Designing a minibinder for an Acinetobacter SseB domain protein

The target is the SseB protein N-terminal domain-containing protein from Acinetobacter.

Target sequence, possibly a single domain: MQNQKLELLFSKTSQQPELFSEFLNQLLISDVFCIGDDSDQSNVYFQMLETPEGEQAIPFFLSLDTLRSSFGDDLDYFIMSARDFFEMTKGAVLLLNPASDYMKEFAPDEIEFLLSLGLS

Starting binder: MSPREERRALRRELERRLAEAGDDEARIREVYMEHLRATFFKVAAVDEIFRLRTVQVTPVIRPDDGGRLRLVYELRELDDSRVIRARRRAR

A model of the two together, with the target as the first chain:
């Protein structure tokens, strides 16, 4: 339910850029959906997407509904806080809601900037 | 201009503005916020076929230059790629 509000806010940001600060604040206190496996005690496993052109990014989603709409029901997924996800994947390009109507690519330095906002 | 070319151009502009800001932390923060606000892209699903590859993330405790222990994460791509098709949402 909270992630449905976050999804709506995300979609509105594309048309109302002034909402972007509110979106970021909400994202940073939210959980996100990741494709992979977090059941192991030693390691977390994420799936990374690679395009035919060779561009690589780790996807994450604001809701299970969006994940399933884009990639089907057969992929293993797990949930973690957005902050933990960003910390664990430092150095990677991240892709929010790929293969959907509204997606956002984050370069590694952009994610480091986002993490710095929580310290202000 | 293609979406990829637009992303590259926006990244080049960001890098130029960060270089101009130097060590001015307040200006760096402004530049990043303006960039993030301006670069929301509504991207139609261009690619339907992707490869998936596993990235293993391992927490590791390492000393820093001052001898303090820090938690860091090591990322390792596994050689296990496979093809997947994205579903289309809006056609």
């Amino acid at each position: 339910m909270q992630n449905q509000k976050l999804e709506l806010l995300f979609s509105k940001t594309s048309q109302q850029p002034e909402l972007f600060s509110e979106f970021l604040n909400q994202l940073l206190i939210s959980d996100v959906f990741c494709i992979g496996d977090d059941s192991d005690q030693s390691n977390v496993y994420f799936q990374m997407l690679e395009t035919p052109e060779g561009e690589q990014a780790i996807p994450f989603f604001l809701s299970l509904d969006t994940l399933r709409s884009s990639f089907g029901d057969d992929l293993d997924y797990f949930i973690m806080s957005a902050r933990d996800f960003f910390e664990m994947t430092k150095g990677a390009v991240l892709l929010l809601n790929p293969a959907s109507d509204y997606m956002k690519e984050f370069a590694p330095d952009e994610i480091e900037f986002l993490l710095s906002l929580g310290l202000s | 201009m293609s979406p990829r070319e637009e992303r590259r151009a926006l990244r080049r502009e960001l890098e130029r503005r960060l270089a101009e800001a130097g060590d001015d932390e307040a200006r760096i923060r402004e530049v990043y916020m303006e960039h993030l606000r301006a670069t929301f892209f509504k991207v139609a699903a261009v690619d339907e076929i992707f490869r998936l590859r596993t990235v293993q993330v391992t927490p590791v405790i390492r000393p820093d230059d001052g001898g303090r222990l820090r938690l860091v994460y090591e990322l390792r791509e596994l050689d296990d790629s496979r093809v997947i098709r994205a579903r289309r949402r809006a056609r």

All structures and binding effects here are computed estimates that experiments would have to confirm.

Does changing the binder's phenylalanine 41 to glutamine make it bind less well than the starting design?

Prediction: No, about as well. This loop residue only grazes target Met103, and glutamine finds no lasting partner, so there seems to be little to lose. The starting design stays.

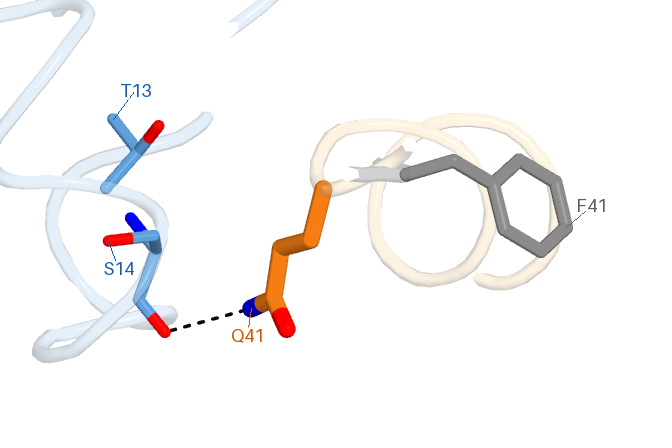
Phenylalanine 41 (gray, old) to glutamine (orange, new), with target Thr13 and Ser14 in blue. Only one of the repeated predictions is pictured each time, with dashes for its possible hydrogen bonds; some don't hold up in repeat predictions, and the text doesn't count them.

Does a candidate with arginine 7 changed to tyrosine outperform the starting design?

Prediction: Yes, it does. In the binder's first helix, Arg7 forms salt bridges with target Glu55 and Glu105. Tyrosine instead rests against target Glu105 and Glu110 and hydrogen bonds to Glu110 and the Ala107 backbone. Binder Arg4 and Arg8 take over the salt bridges, which probably offsets the lost charge. The edit is carried forward.

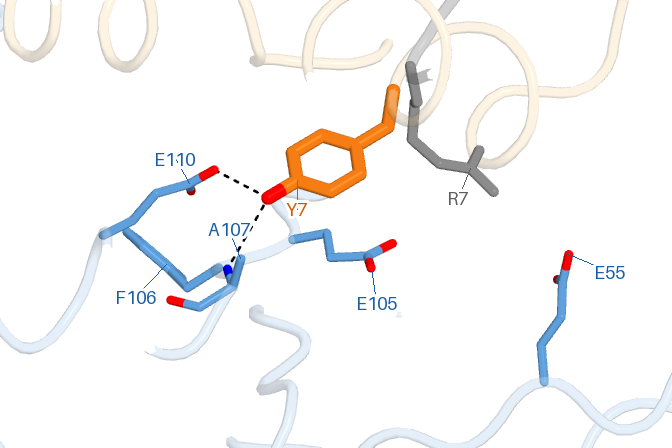
Arginine 7 to tyrosine, with target Glu55, Glu105, Ala107 and Glu110.

Would changing phenylalanine 40 to glycine be worthwhile for binding?

Prediction: No, binding declines relative to the best design so far. The ring reaches from the binder's loop to target Phe10, Thr13, Ser14, Phe20 and Lys104. Glycine merely brushes target Tyr102 and Lys104, probably leaving that partly aromatic patch unfilled.

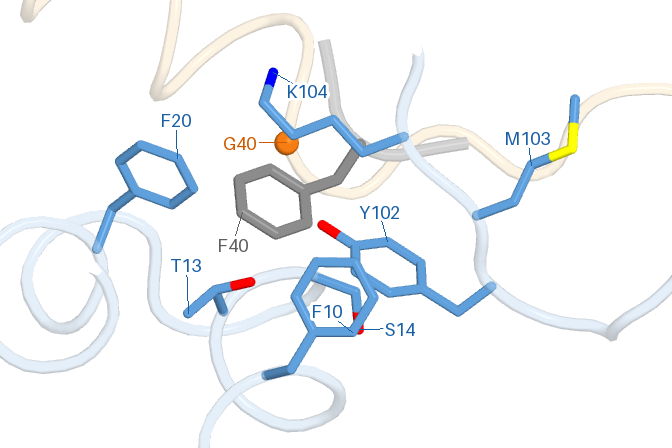
Phenylalanine 40 to glycine, with target Phe10, Thr13, Ser14, Phe20 and Lys104.

How does changing leucine 36 to phenylalanine affect the binder?

Prediction: It probably underperforms the best design so far. Leu36, in the binder's second helix, nestles among target Phe20, Phe106, Glu110, Phe113 and Leu114. Phenylalanine keeps these partners and adds Leu24, but binder Met33 and Arg37 lose touch with target Phe20. The bulkier ring may disturb its neighbors' fit.

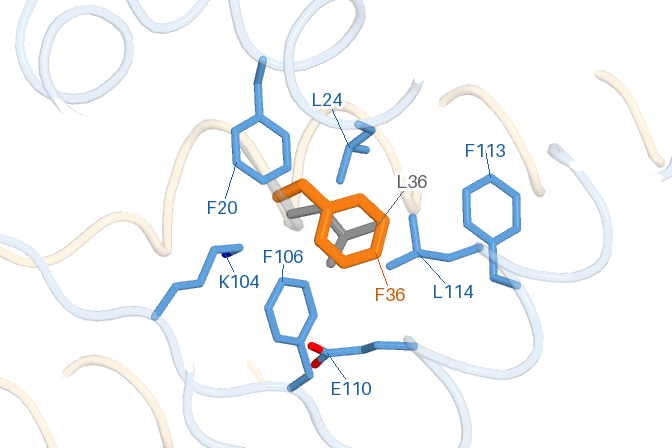
Leucine 36 to phenylalanine, with target Phe20, Leu24, Phe106 and Phe113.

Does changing arginine 11 to threonine weaken binding compared with the best design so far?

Prediction: Yes, greatly. From the binder's first helix, Arg11 lies against target Ala107 and forms salt bridges with Asp109 and Glu110. Short, neutral threonine holds none of these, and binder Tyr7 loses its hydrogen bonds too. This acidic patch appears to need a long, positive partner.

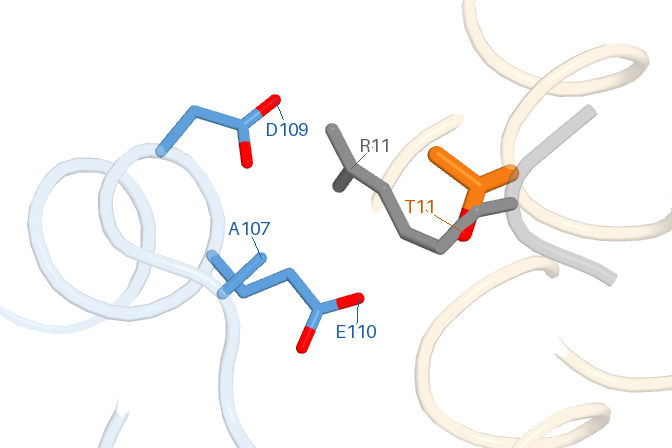
Arginine 11 to threonine, with target Ala107, Asp109 and Glu110.

Does a candidate with tyrosine 32 changed to glutamate outperform the best design so far?

Prediction: No, it falls far short. Tyr32, in the binder's second helix, hydrogen bonds to target Asp109 and lies across Asp109, Glu110 and Phe113. Glutamate still touches Phe113 but puts a negative charge beside Asp109, probably replacing attraction with repulsion.

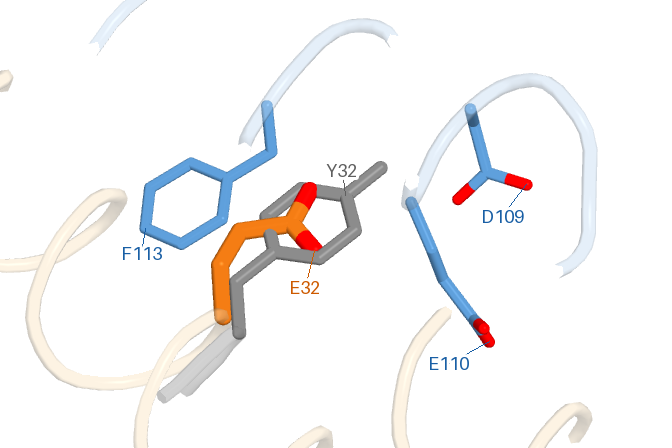
Tyrosine 32 to glutamate, with target Asp109, Glu110 and Phe113.

Would an edit of leucine 36 to alanine be worth keeping?

Prediction: No, binding declines sharply. Of the target cluster around this helix position, alanine reaches only Phe20, and binder Arg4 also loses its salt bridges. With both a larger and a smaller side chain faring worse, leucine seems well sized for the space.

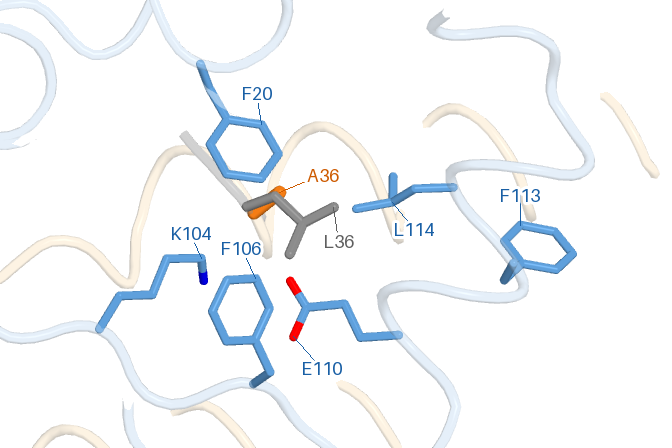
Leucine 36 to alanine, with target Phe20, Phe106, Phe113 and Leu114.

How does changing valine 43 to glycine affect the binder?

Prediction: It probably outperforms the best design so far. In the binder's loop, valine touches target Met103 and shares a backbone hydrogen bond with Asp101, whereas glycine only skims Met103 and Glu105. Some contacts elsewhere go, but binder Arg8 gains a salt bridge to target Glu105, and binder Thr39 and Phe40 settle against target Lys104 and Leu24, respectively. Glycine's flexibility may let the loop seat better. This edit is carried forward alongside Tyr7.

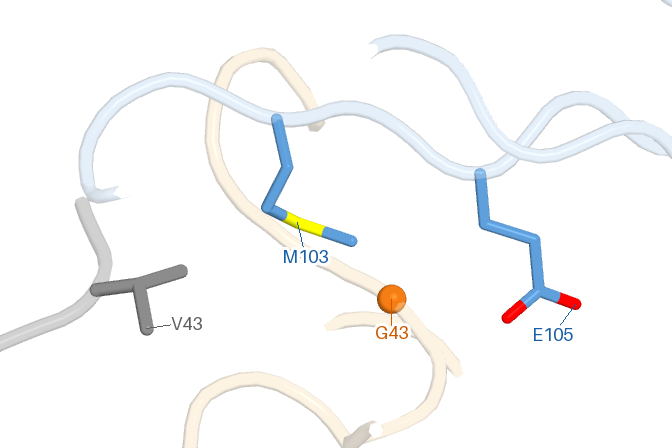
Valine 43 to glycine, with the old binder overlaid on the new pose and target Met103 and Glu105 shown.

Does changing arginine 53 to aspartate weaken binding compared with the best design so far?

Prediction: Yes, by a wide margin. Arg53, in the binder's first strand, pairs its backbone with target Met48 and also leans on that residue. Aspartate keeps only the backbone bond and brings a negative charge near target Glu50. Lost packing and repulsion may both contribute.

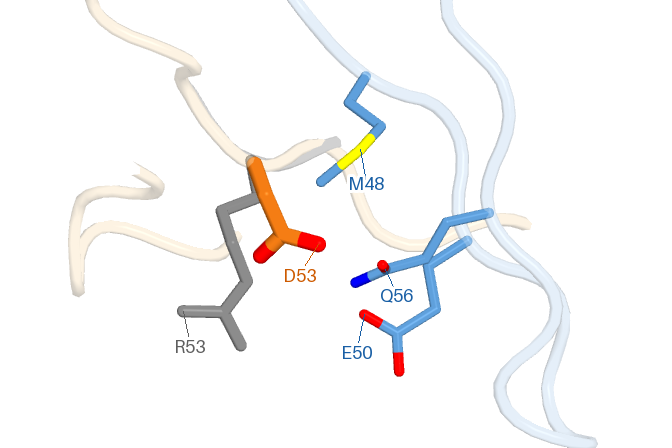
Arginine 53 to aspartate, with target Met48, Glu50 and Gln56.

Does a candidate with phenylalanine 41 changed to leucine outperform the best design so far?

Prediction: No, it underperforms. In the binder's current loop, Phe41 sits against target Phe10, Ser14 and Tyr102, with a backbone hydrogen bond to Met103. Leucine keeps the bond but packs only against Met103, suggesting that hydrophobicity alone cannot replace the ring.

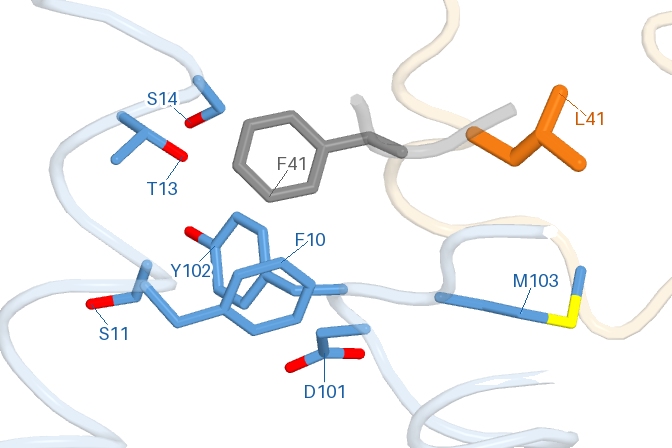
Phenylalanine 41 to leucine, with target Phe10, Ser14, Tyr102 and Met103.

Would an edit of leucine 52 to phenylalanine be worth keeping?

Prediction: Not especially; binding barely changes. Leu52, in the binder's first strand, already covers target Leu49 and Leu75. Phenylalanine also reaches target Gln47 and Phe71, and the contacts do not explain why this brings no benefit. Leucine stays.

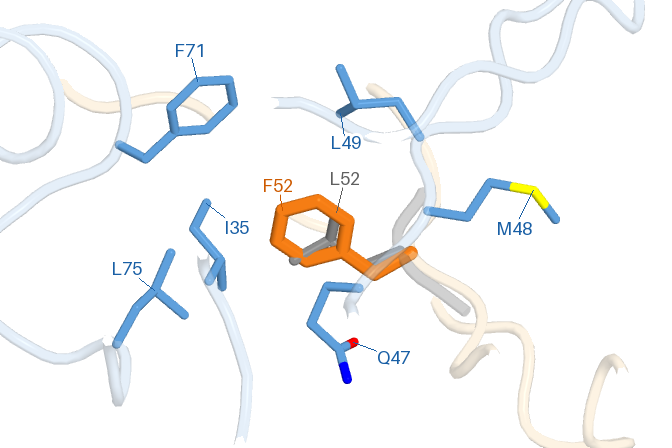
Leucine 52 to phenylalanine, with target Gln47, Leu49, Phe71 and Leu75.

How does changing tyrosine 7 to valine affect the binder?

Prediction: It probably falls far below the best design so far. Tyrosine's packing and hydrogen bonds around target Glu105, Ala107 and Glu110 disappear, and valine makes no stable contact. It is likely too short to reach from the first helix, and it has no hydroxyl to offer.

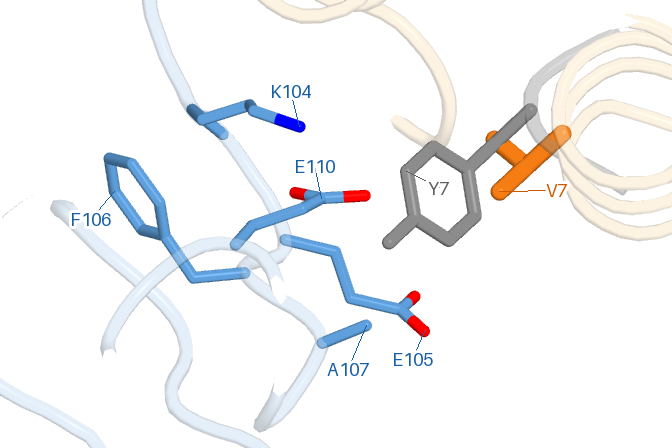
Tyrosine 7 to valine, with target Glu105, Ala107 and Glu110.

Does a candidate with lysine 42 changed to tryptophan bind less well than the best design so far?

Prediction: Yes, less well. Lys42, in the binder's loop, shares a backbone hydrogen bond with target Glu105. Tryptophan loses it and only brushes target Asp101 and Tyr102, while binder Tyr7 and Arg8 also lose contacts. Because the missing bond belongs to the backbone, the large ring probably acts by shifting the loop.

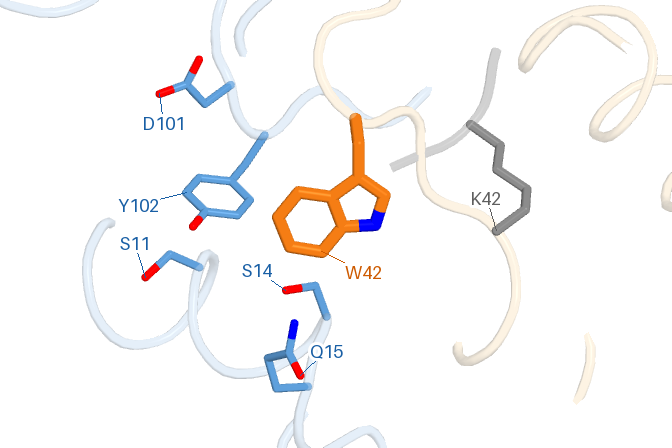
Lysine 42 to tryptophan, with the old binder overlaid on the new pose and target Ser14, Asp101 and Tyr102 shown.

Does a candidate with phenylalanine 41 changed to glutamine outperform the best design so far?

Prediction: No, it does far worse. Glutamine keeps the backbone bond to target Met103 and rests on that residue, but gives up Phe10, Ser14 and Tyr102. The same edit is neutral in the starting design, presumably because the ring there has almost no contacts to lose.

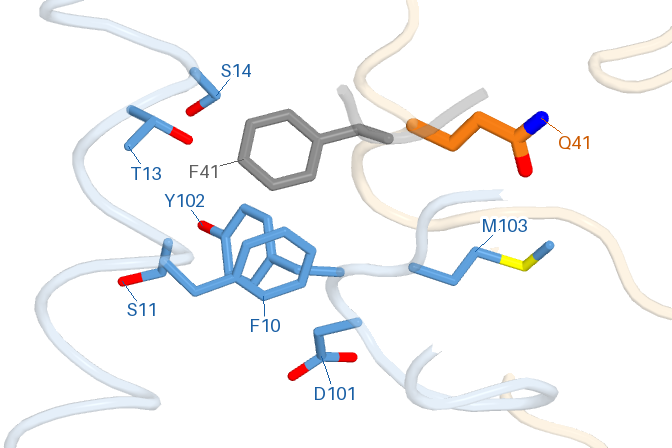
Phenylalanine 41 to glutamine, with target Phe10, Ser14, Tyr102 and Met103.

Would changing glutamate 77 to asparagine be worthwhile for binding?

Prediction: Not especially; binding stays about the same. Glu77, in the binder's second strand, lies against target Met48, while the shorter asparagine scarcely reaches target Met48 and Gln56. That packing apparently contributes little. Glutamate stays.

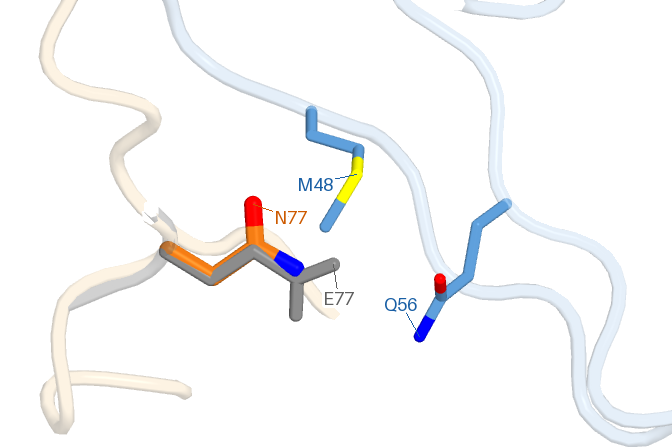
Glutamate 77 to asparagine, with target Met48 and Gln56.

How does changing phenylalanine 41 to methionine affect the binder?

Prediction: It probably performs far worse than the best design so far. Like leucine and glutamine, methionine settles on target Met103 and misses Phe10, Ser14 and Tyr102. A flat ring seems to suit these largely aromatic neighbors, though the contacts do not explain why leucine costs less.

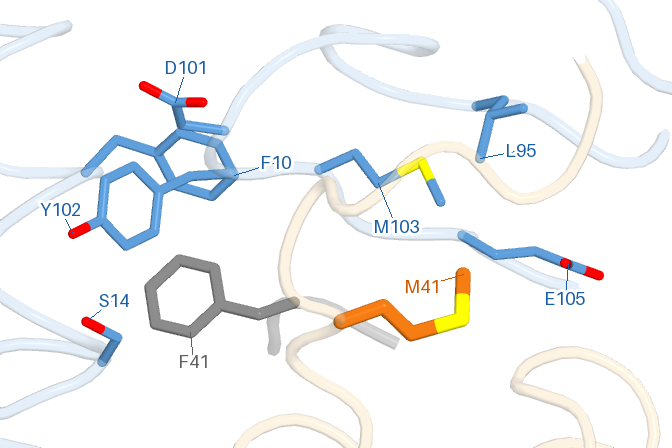
Phenylalanine 41 to methionine, with target Phe10, Ser14, Tyr102 and Met103.

Does a candidate with arginine 29 changed to methionine bind less well than the best design so far?

Prediction: No, about as well. Arg29, in the binder's second helix, rests on target Phe113 without forming a salt bridge, so its charge seems dispensable. Methionine keeps that contact and adds target Leu117, while binder Met33 loses target Leu24. The edit is not adopted.

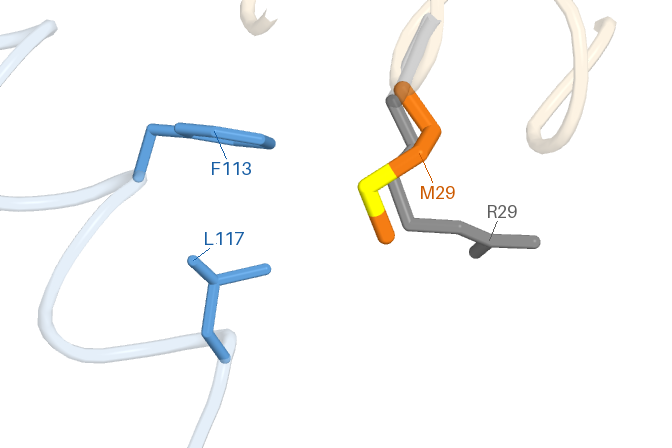
Arginine 29 to methionine, with target Phe113 and Leu117.

The best design overall carries two edits, arginine 7 to tyrosine and valine 43 to glycine. It is predicted to bind far better than the start, and its interface is modelled with confidence.

Final binder: MSPREEYRALRRELERRLAEAGDDEARIREVYMEHLRATFFKGAAVDEIFRLRTVQVTPVIRPDDGGRLRLVYELRELDDSRVIRARRRAR

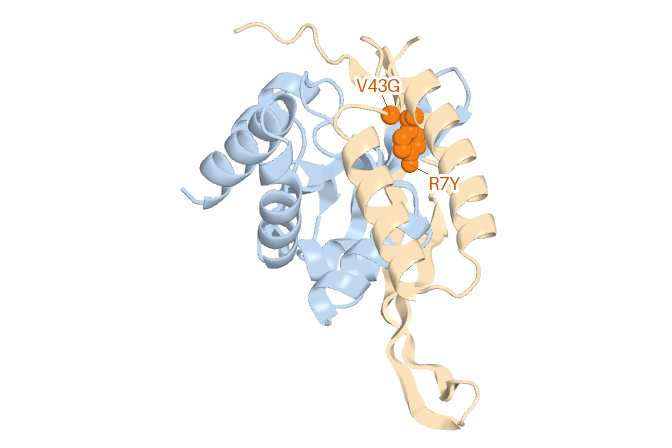
The final complex, with the target pale blue, the binder pale orange and the edited positions 7 and 43 as orange spheres.

The predictions favor a binder that meets the target's acidic patch at Glu105, Asp109 and Glu110 with a long, positive side chain at position 11 and hydrogen-bonding tyrosines at 7 and 32. For the neighboring hydrophobic surface, they favor a medium-sized leucine at binder position 36 and aromatic rings at 40 and 41, in a loop with glycine at 43 and no bulky tryptophan at 42. The binder's first strand also pairs its backbone with the target strand from Val44 to Glu50, where arginine is preferred to aspartate at binder position 53.

The predictions disfavor negative charges near target Asp109 or Glu50, and small side chains at binder positions 7, 11, 36 and 40. Binder positions 29, 52 and 77 each tolerate the one substitution tried, but as position 41 shows, such tolerance can vanish once other edits change how the binder sits.